The target was the transcriptional repressor NrdR from Pseudomonadota, possibly a single domain of it. The site consisted mostly of helices, with adjoining loops and a little strand, and the starting design was a 66-residue minibinder. All structures and binding outcomes here were computed, and none were measured.

Target sequence: MKCPFCSHLETQVIETRVFEDAASIRRRRQCAACSKRFTTYERSDVSFPAVVKKDGRRVEYGHDKLLASFKLALRKRPVSTGRIDSAIERIEEKLLNLGLREVPSSRIGELVMRELKKLDKVAYIRFASVYRSFEGIDDFRALVDEVRK

Starting binder: DRRRELLRRETERVFYLLFNIEEEEFFSFLYRFLRFLKREANEEERRYVDEVFKEEREARRAFFFQ

This is the structural model for those sequences.
């Protein structure tokens, strides 16, 4: 790894520390040329797929956008933060395990609807009412009927 | 006119109840309104309700993850 002080290409690890979560490693390095010491952090390089919108635009996957949608759908509903977090973790695991560079936003919407259906039927209806394509109020009734069974 | 204004208000109320949440009131109101549409509304009035429904849907869609 390149030295940040003198740009020499050889630096040596002199100490390694694993954080409690085991998700990252801190290394102390020393430059072979100038002897200065600095710290680096290592994490797994695992990327979520890009999201392809209906208009063809590609955007980065955003955890906070997904969380905001769950909070909006579940506004005033008796669902704990822990259950919301677990639902998002399941979606994120599925997205990572696809092994894809891109996913259509419709795939994420389907995953969200599956999780909301388990969490709260009203939140599911709220999200589906705007996410699915409906021709009219009769198609909406069919959705509501499905959930009440 | 007055009839179309009523239909617009009732359709808007479906979404209001759904998002502001009196769960029993939402279901009760929705099914009463749907029964009214089936029995009392003509074809033009039903199409108007579908237009208002679409307007309400699009207005709320902007607030959700796409």
């Amino acid at each position: 790894m390149k030295c940040p002080f003198c740009s020499h290409l050889e630096t040596q690890v002199i100490e390694t520390r694993v954080f409690e979560d085991a998700a990252s490693i801190r290394r102390r390095r020393q430059c072979a040329a100038c002897s200065k010491r600095f710290t680096t952090y290592e994490r797994s390089d695992v990327s979520f797929p890009a999201v392809v919108k209906k208009d063809g635009r590609r955007v980065e996957y955003g955890h906070d956008k997904l969380l905001a949608s769950f909070k909006l759908a579940l506004r005033k509903r008796p669902v704990s933060t822990g259950r919301i977090d677990s639902a998002i973790e399941r979606i994120e695991e599925k997205l990572l395990n696809l092994g894809l560079r891109e996913v259509p936003s419709s795939r994420i919407g389907e995953l969200v609807m599956r999780e909301l259906k388990k969490l709260d039927k009203v939140a599911y209806i709220r999200f589906a009412s705007v996410y699915r394509s409906f021709e009219g109020i009769d198609d909406f009734r069919a959705l509501v009927d499905e959930v009440r069974k | 006119d007055r009839r179309r204004e009523l239909l617009r208000r009732e359709t808007e109320r479906v979404f209001y109840l759904l998002f502001n949440i009196e769960e029993e009131e939402f279901f009760s109101f929705l099914y009463r309104f749907l029964r009214f549409l089936k029995r009392e509304a003509n074809e033009e009035e039903r199409r108007y309700v579908d237009e208002v429904f679409k307007e309400e849907r699009e207005a709320r869609r902007a607030f959700f993850f796409q």

The binder's first helix lay against target Ile125 and Arg126, and its second ran along target Ile137, Phe140, Val144 and Arg148. Its third helix followed the target loop from Arg132 to Gly136, and its tail reached target Leu72 and Ile108. At each step a script mutated the incumbent, meaning the best binder so far, and the variant was compared with it.

Step 1, Asn20→Ala + Leu34→Met, was predicted to strengthen binding. In the first helix, Asn20 had only grazed the target, whereas Ala20 made a backbone hydrogen bond to target Arg126. In the second helix, the longer, more flexible Met34 kept leucine's contacts with target Ile137 and Arg141 and added Asp138. Either mutation could have been responsible, and both were carried forward.

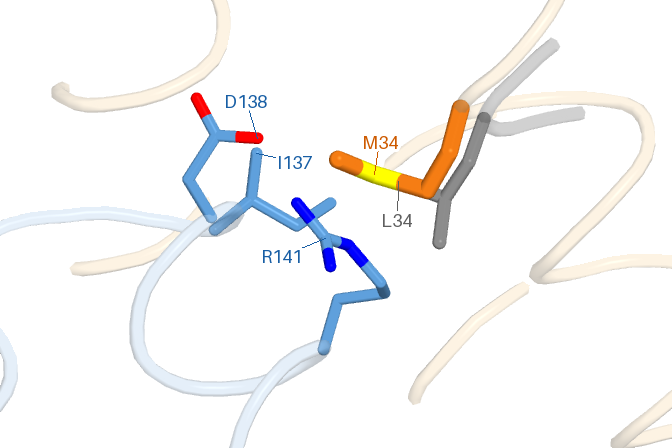
Leu34→Met beside target Ile137, Asp138 and Arg141, with the old side chain gray, the new one orange and target residues blue. Throughout, dashed lines are the polar contacts of just the one model drawn; only those that persist from model to model count as bonds in the text.

Step 2 considered Asp50→Asn, which left predicted binding about the same. Both side chains, in the third helix, rested on target Gly136 and hydrogen-bonded to the backbone of Ile137, so the negative charge seemed unnecessary. The incumbent stayed.

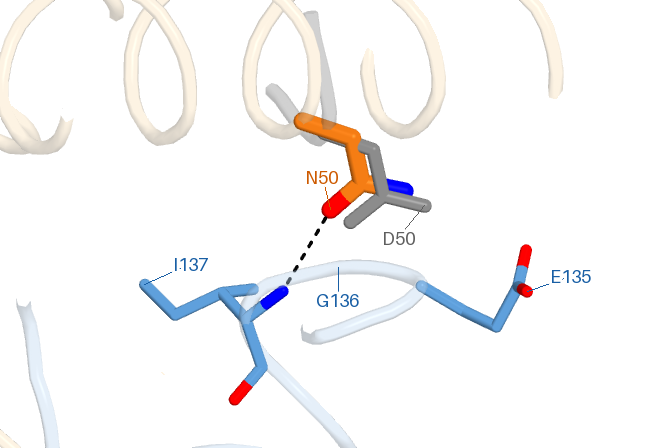
Asp50→Asn beside target Glu135, Gly136 and Ile137.

In step 3, the Leu18→Glu variant was computed to bind far less strongly than the incumbent. Leu18, in the first helix, had nestled against target Ile125 and Arg126, with a backbone hydrogen bond to the latter. Glutamate lost all of this and merely brushed target Lys76 as the pose shifted. Burying a carboxylate against that largely nonpolar surface was probably too costly, and the mutation was dropped.

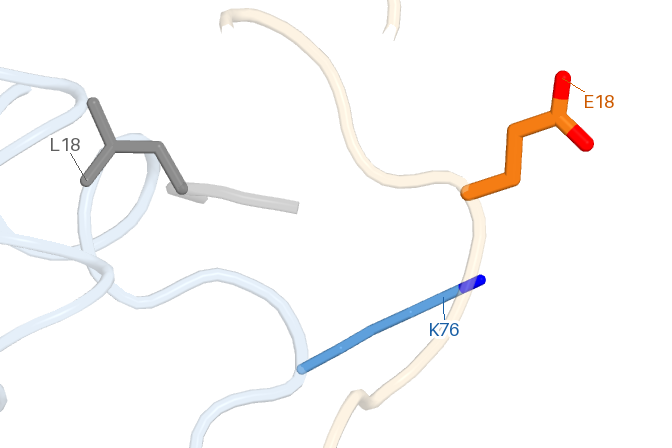
Leu18→Glu near target Lys76, with the old binder laid onto the new pose.

According to the prediction for step 4, Glu23→Gln bound about as well as the incumbent. This second-helix residue exchanged its salt bridge to target Arg77 for a hydrogen bond and stayed against target Val122. A neutral polar partner apparently sufficed, but Glu23 was retained.

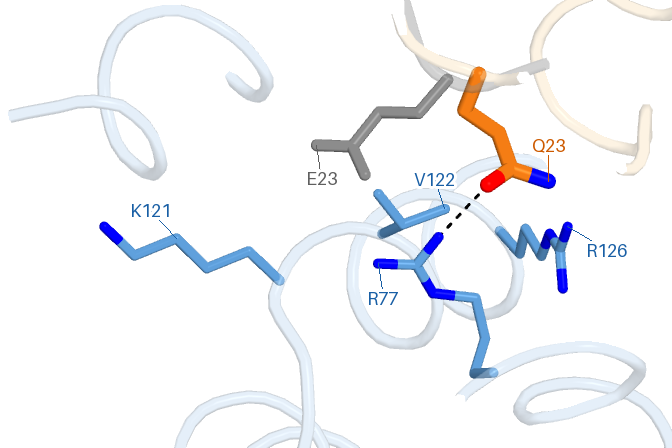
Glu23→Gln beside target Arg77, Lys121, Val122 and Arg126.

Step 5 was Val14→Leu + Phe26→Leu: a far worse binder, as modelled. In the first helix, Leu14 settled against target Ile137 and Phe140, which valine had hardly reached. In the second, Phe26 had covered target Ile125, Phe140 and Val144, while Leu26 held no stable contact. Losing the broad ring was the likelier cause, though neither mutation was tested alone. Both were discarded.

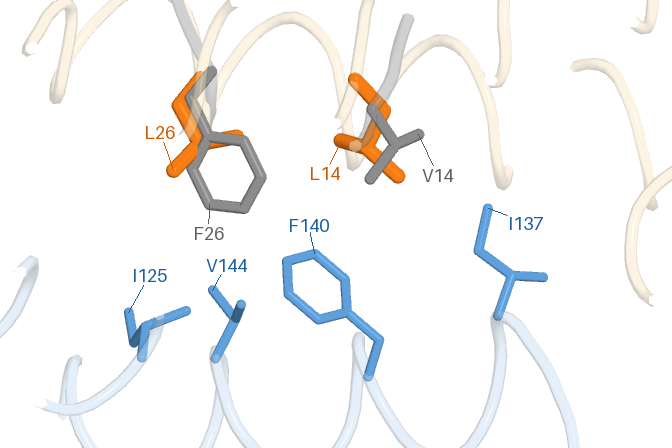
Val14→Leu + Phe26→Leu beside target Ile125, Ile137, Phe140 and Val144.

With Phe19→Arg, made in step 6, the binder was expected to bind worse. The first-helix ring had lain against target Arg126. Arginine made a backbone hydrogen bond there but lost the packing and brought a positive charge close to target Arg75. Repulsion and lost packing may both have contributed, and Phe19 stayed.

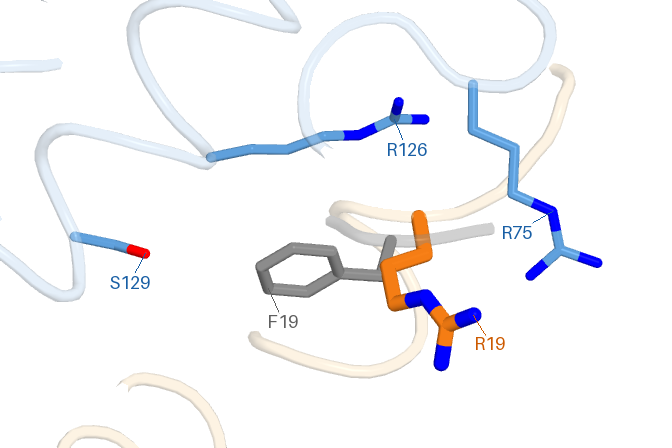
Phe19→Arg beside target Arg75, Arg126 and Ser129.

Step 7, Leu18→Glu + Phe53→Gln, was predicted to weaken binding greatly. In the incumbent, Leu18 sat on target Ile125 and Arg126, and the third helix's Phe53 on target Phe134, Gly136, Ile137 and Phe140. The variant could not be placed reliably, so its contacts were unknown. Leu18→Glu alone had already caused a large predicted loss, which left the glutamine's share unclear. Neither was kept.

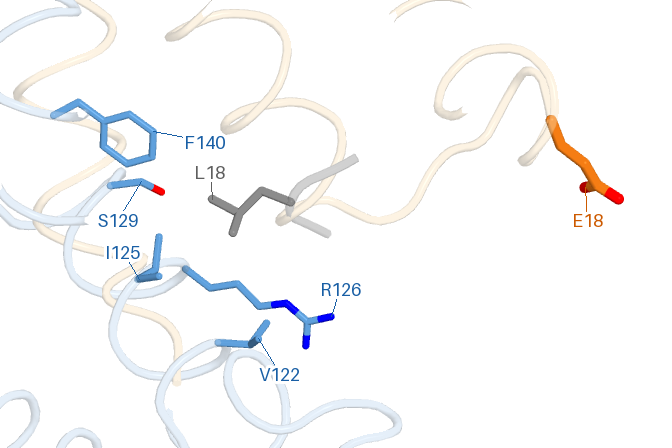
Leu18→Glu beside target Val122, Ile125, Arg126, Ser129 and Phe140, with the variant laid onto the earlier design's pose.

Step 8 considered Phe27→Leu, which made little difference to predicted binding. The second-helix ring had touched target Ile125, Val144 and Arg148, and leucine reached only Arg148. Those nonpolar contacts seemed more dispensable than their appearance suggested. The incumbent was unchanged.

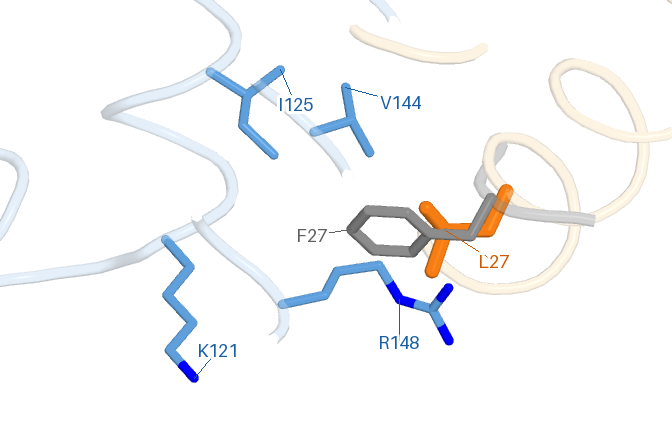
Phe27→Leu beside target Lys121, Ile125, Val144 and Arg148.

In step 9, the Phe53→Glu variant was computed to bind less strongly than the incumbent. Of the ring's partners, target Phe134, Gly136, Ile137 and Phe140, glutamate retained only Ile137. A charged side chain was presumably a poor substitute on this hydrophobic patch, and it was rejected.

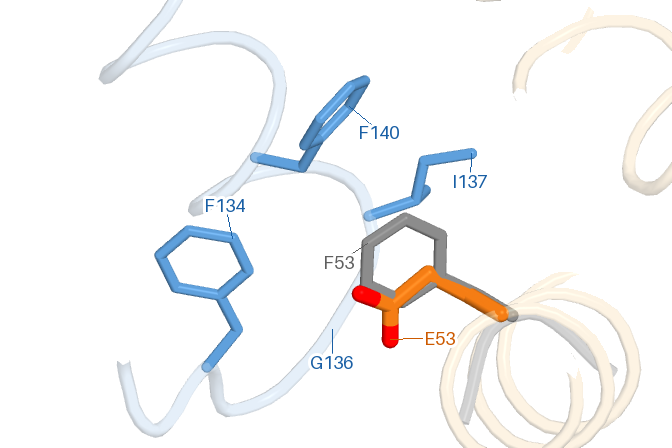
Phe53→Glu beside target Phe134, Gly136, Ile137 and Phe140.

According to the prediction for step 10, Phe27→Tyr bound better than the incumbent. Tyrosine remained against target Val144 and Arg148 but gave up Ile125. Elsewhere, binder Arg57 gained a hydrogen bond to the backbone of target Ser129, and binder Arg61 took over its contact with target Val130. The added hydroxyl had no evident partner, so the local contacts did not explain the gain. Tyr27 was carried forward.

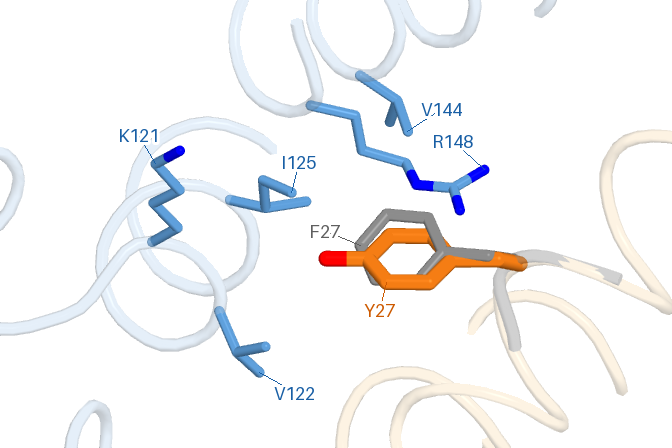
Phe27→Tyr beside target Lys121, Val122, Ile125, Val144 and Arg148.

Step 11 was Arg60→Phe: no real change in modelled binding. Both side chains only skimmed target Val130 from the third helix, so the ring probably had too little surface within reach to help. Arg60 remained.

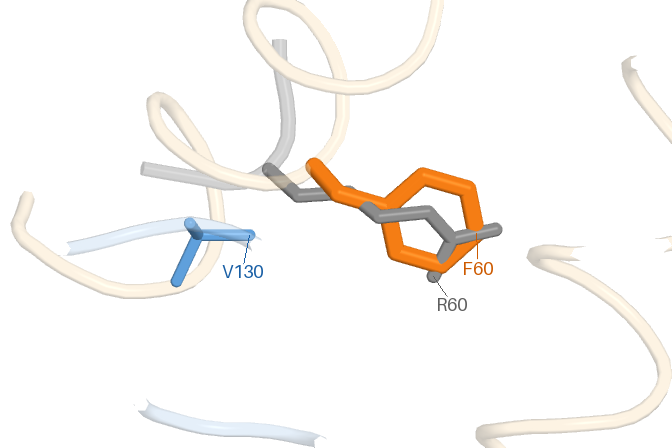
Arg60→Phe near target Val130.

With Val14→Ile + Arg57→Val, made in step 12, the binder was expected to bind about equally well. Ile14 leaned on target Ile137, whereas valine had only grazed Phe140. In the third helix, Arg57 had hydrogen-bonded to the backbone of target Ser129 and Arg132 and lain against Phe134; Val57 scarcely reached Ser129 and Val130. The effects could have cancelled, or both could have been small. Neither mutation was adopted.

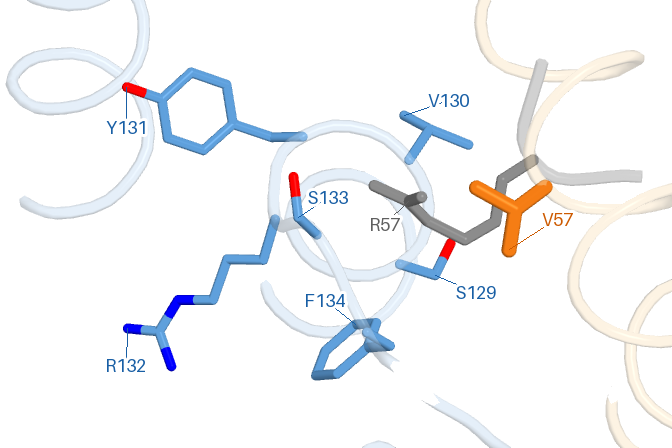
Arg57→Val beside the target stretch from Ser129 to Phe134.

Step 13, Ile21→Gly, was predicted to strengthen binding. Ile21, in the loop between the binder's first two helices, had touched target Lys76. Glycine made no lasting contact, and binder Ala20 lost its backbone hydrogen bond to target Arg126. The contacts therefore did not account for the gain, though glycine's backbone freedom may have eased the turn. Gly21 joined the incumbent.

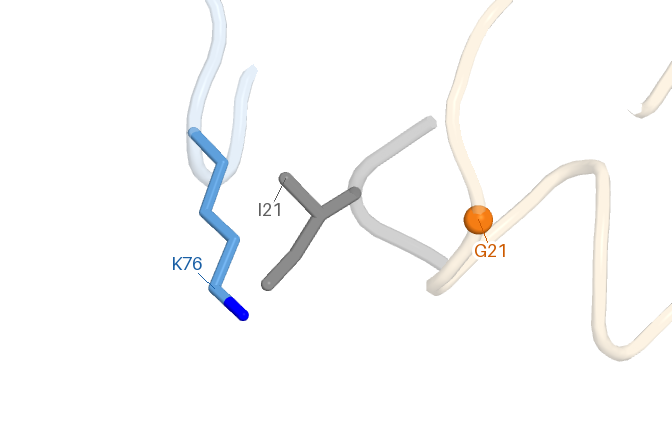
Ile21→Gly near target Lys76.

Step 14 considered Arg57→Ala, which left predicted binding much as it was. Alanine gave up the hydrogen bonds to the backbone of target Ser129 and Arg132, along with the Phe134 contact. With no second mutation to compensate, this suggested that arginine's bonds added little overall, perhaps because water could replace them. The incumbent stayed.

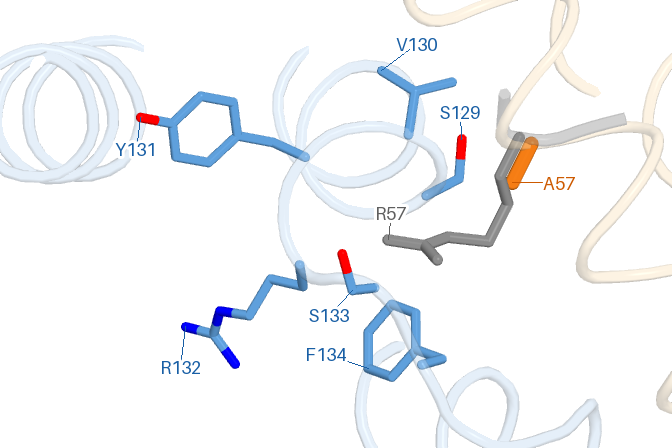
Arg57→Ala beside the target stretch from Ser129 to Phe134.

In step 15, the Phe53→Lys variant was computed to bind far less strongly than the incumbent. Lysine replaced all of the ring's packing with a hydrogen bond to the backbone of target Gly136, and binder Phe33 lost contact with target Ile137. Since both charges had fared badly at position 53, the common cause was probably the loss of nonpolar cover. Phe53 was retained.

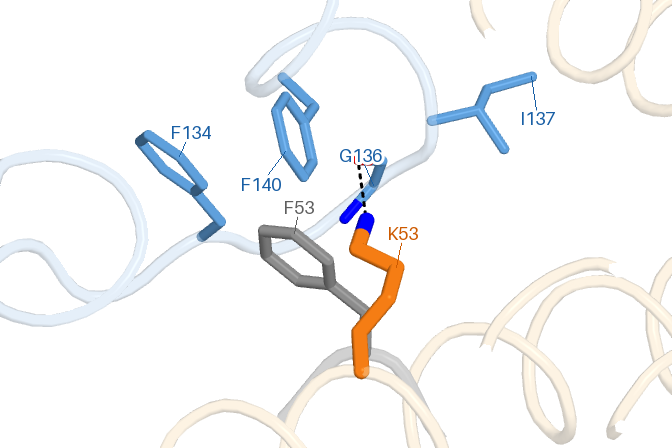
Phe53→Lys beside target Phe134, Gly136, Ile137 and Phe140.

According to the prediction for step 16, Leu18→Met bound much like the incumbent. Methionine preserved the contacts with target Ile125 and Arg126, including the backbone hydrogen bond, and extended to Ser129 and Phe140. Set beside the glutamate result, this suggested that hydrophobic character mattered more than extra reach. Leu18 stayed.

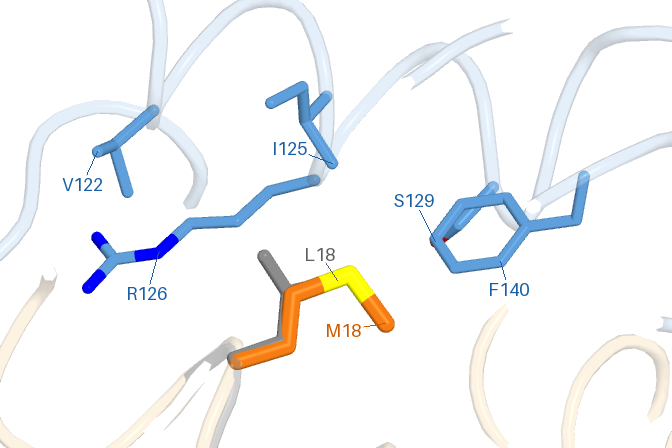
Leu18→Met beside target Val122, Ile125, Arg126, Ser129 and Phe140.

Step 17 was Glu24→Tyr: essentially no change in modelled binding. The second-helix glutamate had hardly touched target Arg148, and tyrosine found no consistent partner. The position seemed peripheral, and the mutation was not kept.

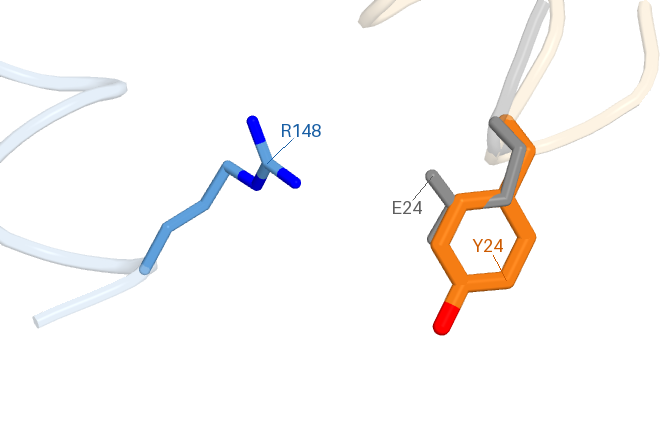
Glu24→Tyr near target Arg148.

The best design overall carried Asn20→Ala + Ile21→Gly + Phe27→Tyr + Leu34→Met. It was predicted to bind far better than the starting design, with a confidently modelled interface.

Final binder: DRRRELLRRETERVFYLLFAGEEEEFYSFLYRFMRFLKREANEEERRYVDEVFKEEREARRAFFFQ

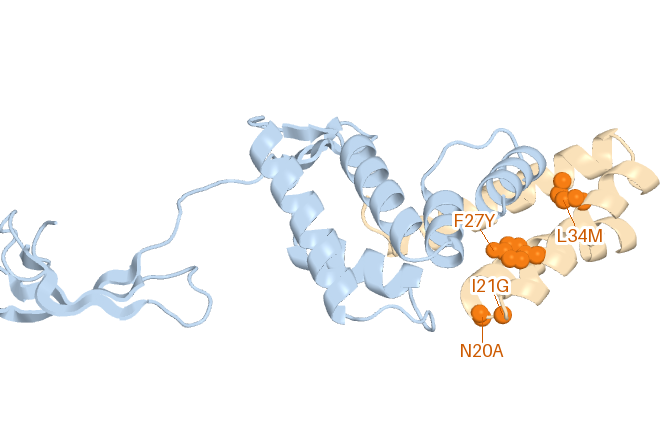
The whole final complex, with the target pale blue, the binder pale orange and side chains that differ from the start as orange spheres.

The predictions favored a binder that covered the target's nonpolar surface with hydrophobic side chains. That meant leucine or methionine at binder position 18 against target Ile125 and Arg126, phenylalanine at 19 against target Arg126, and phenylalanine at 53 over target Phe134, Ile137 and Phe140. Binder Phe26 probably belonged to this core too, though it was only changed in a pair. Tyrosine was preferred at binder position 27 and glycine at 21, while Ala20 and Met34 were supported only together. Binder Tyr31, Phe64 and Phe65 made broad contacts but went untested.

The polar contacts tested were more forgiving: amides served as well as acids at binder positions 23 and 50, and Arg57 could shrink to alanine. Aromatics at the marginal binder positions 24 and 60 brought no predicted benefit. The changes to avoid were charged replacements at binder positions 18, 19 and 53, and probably a smaller side chain at 26.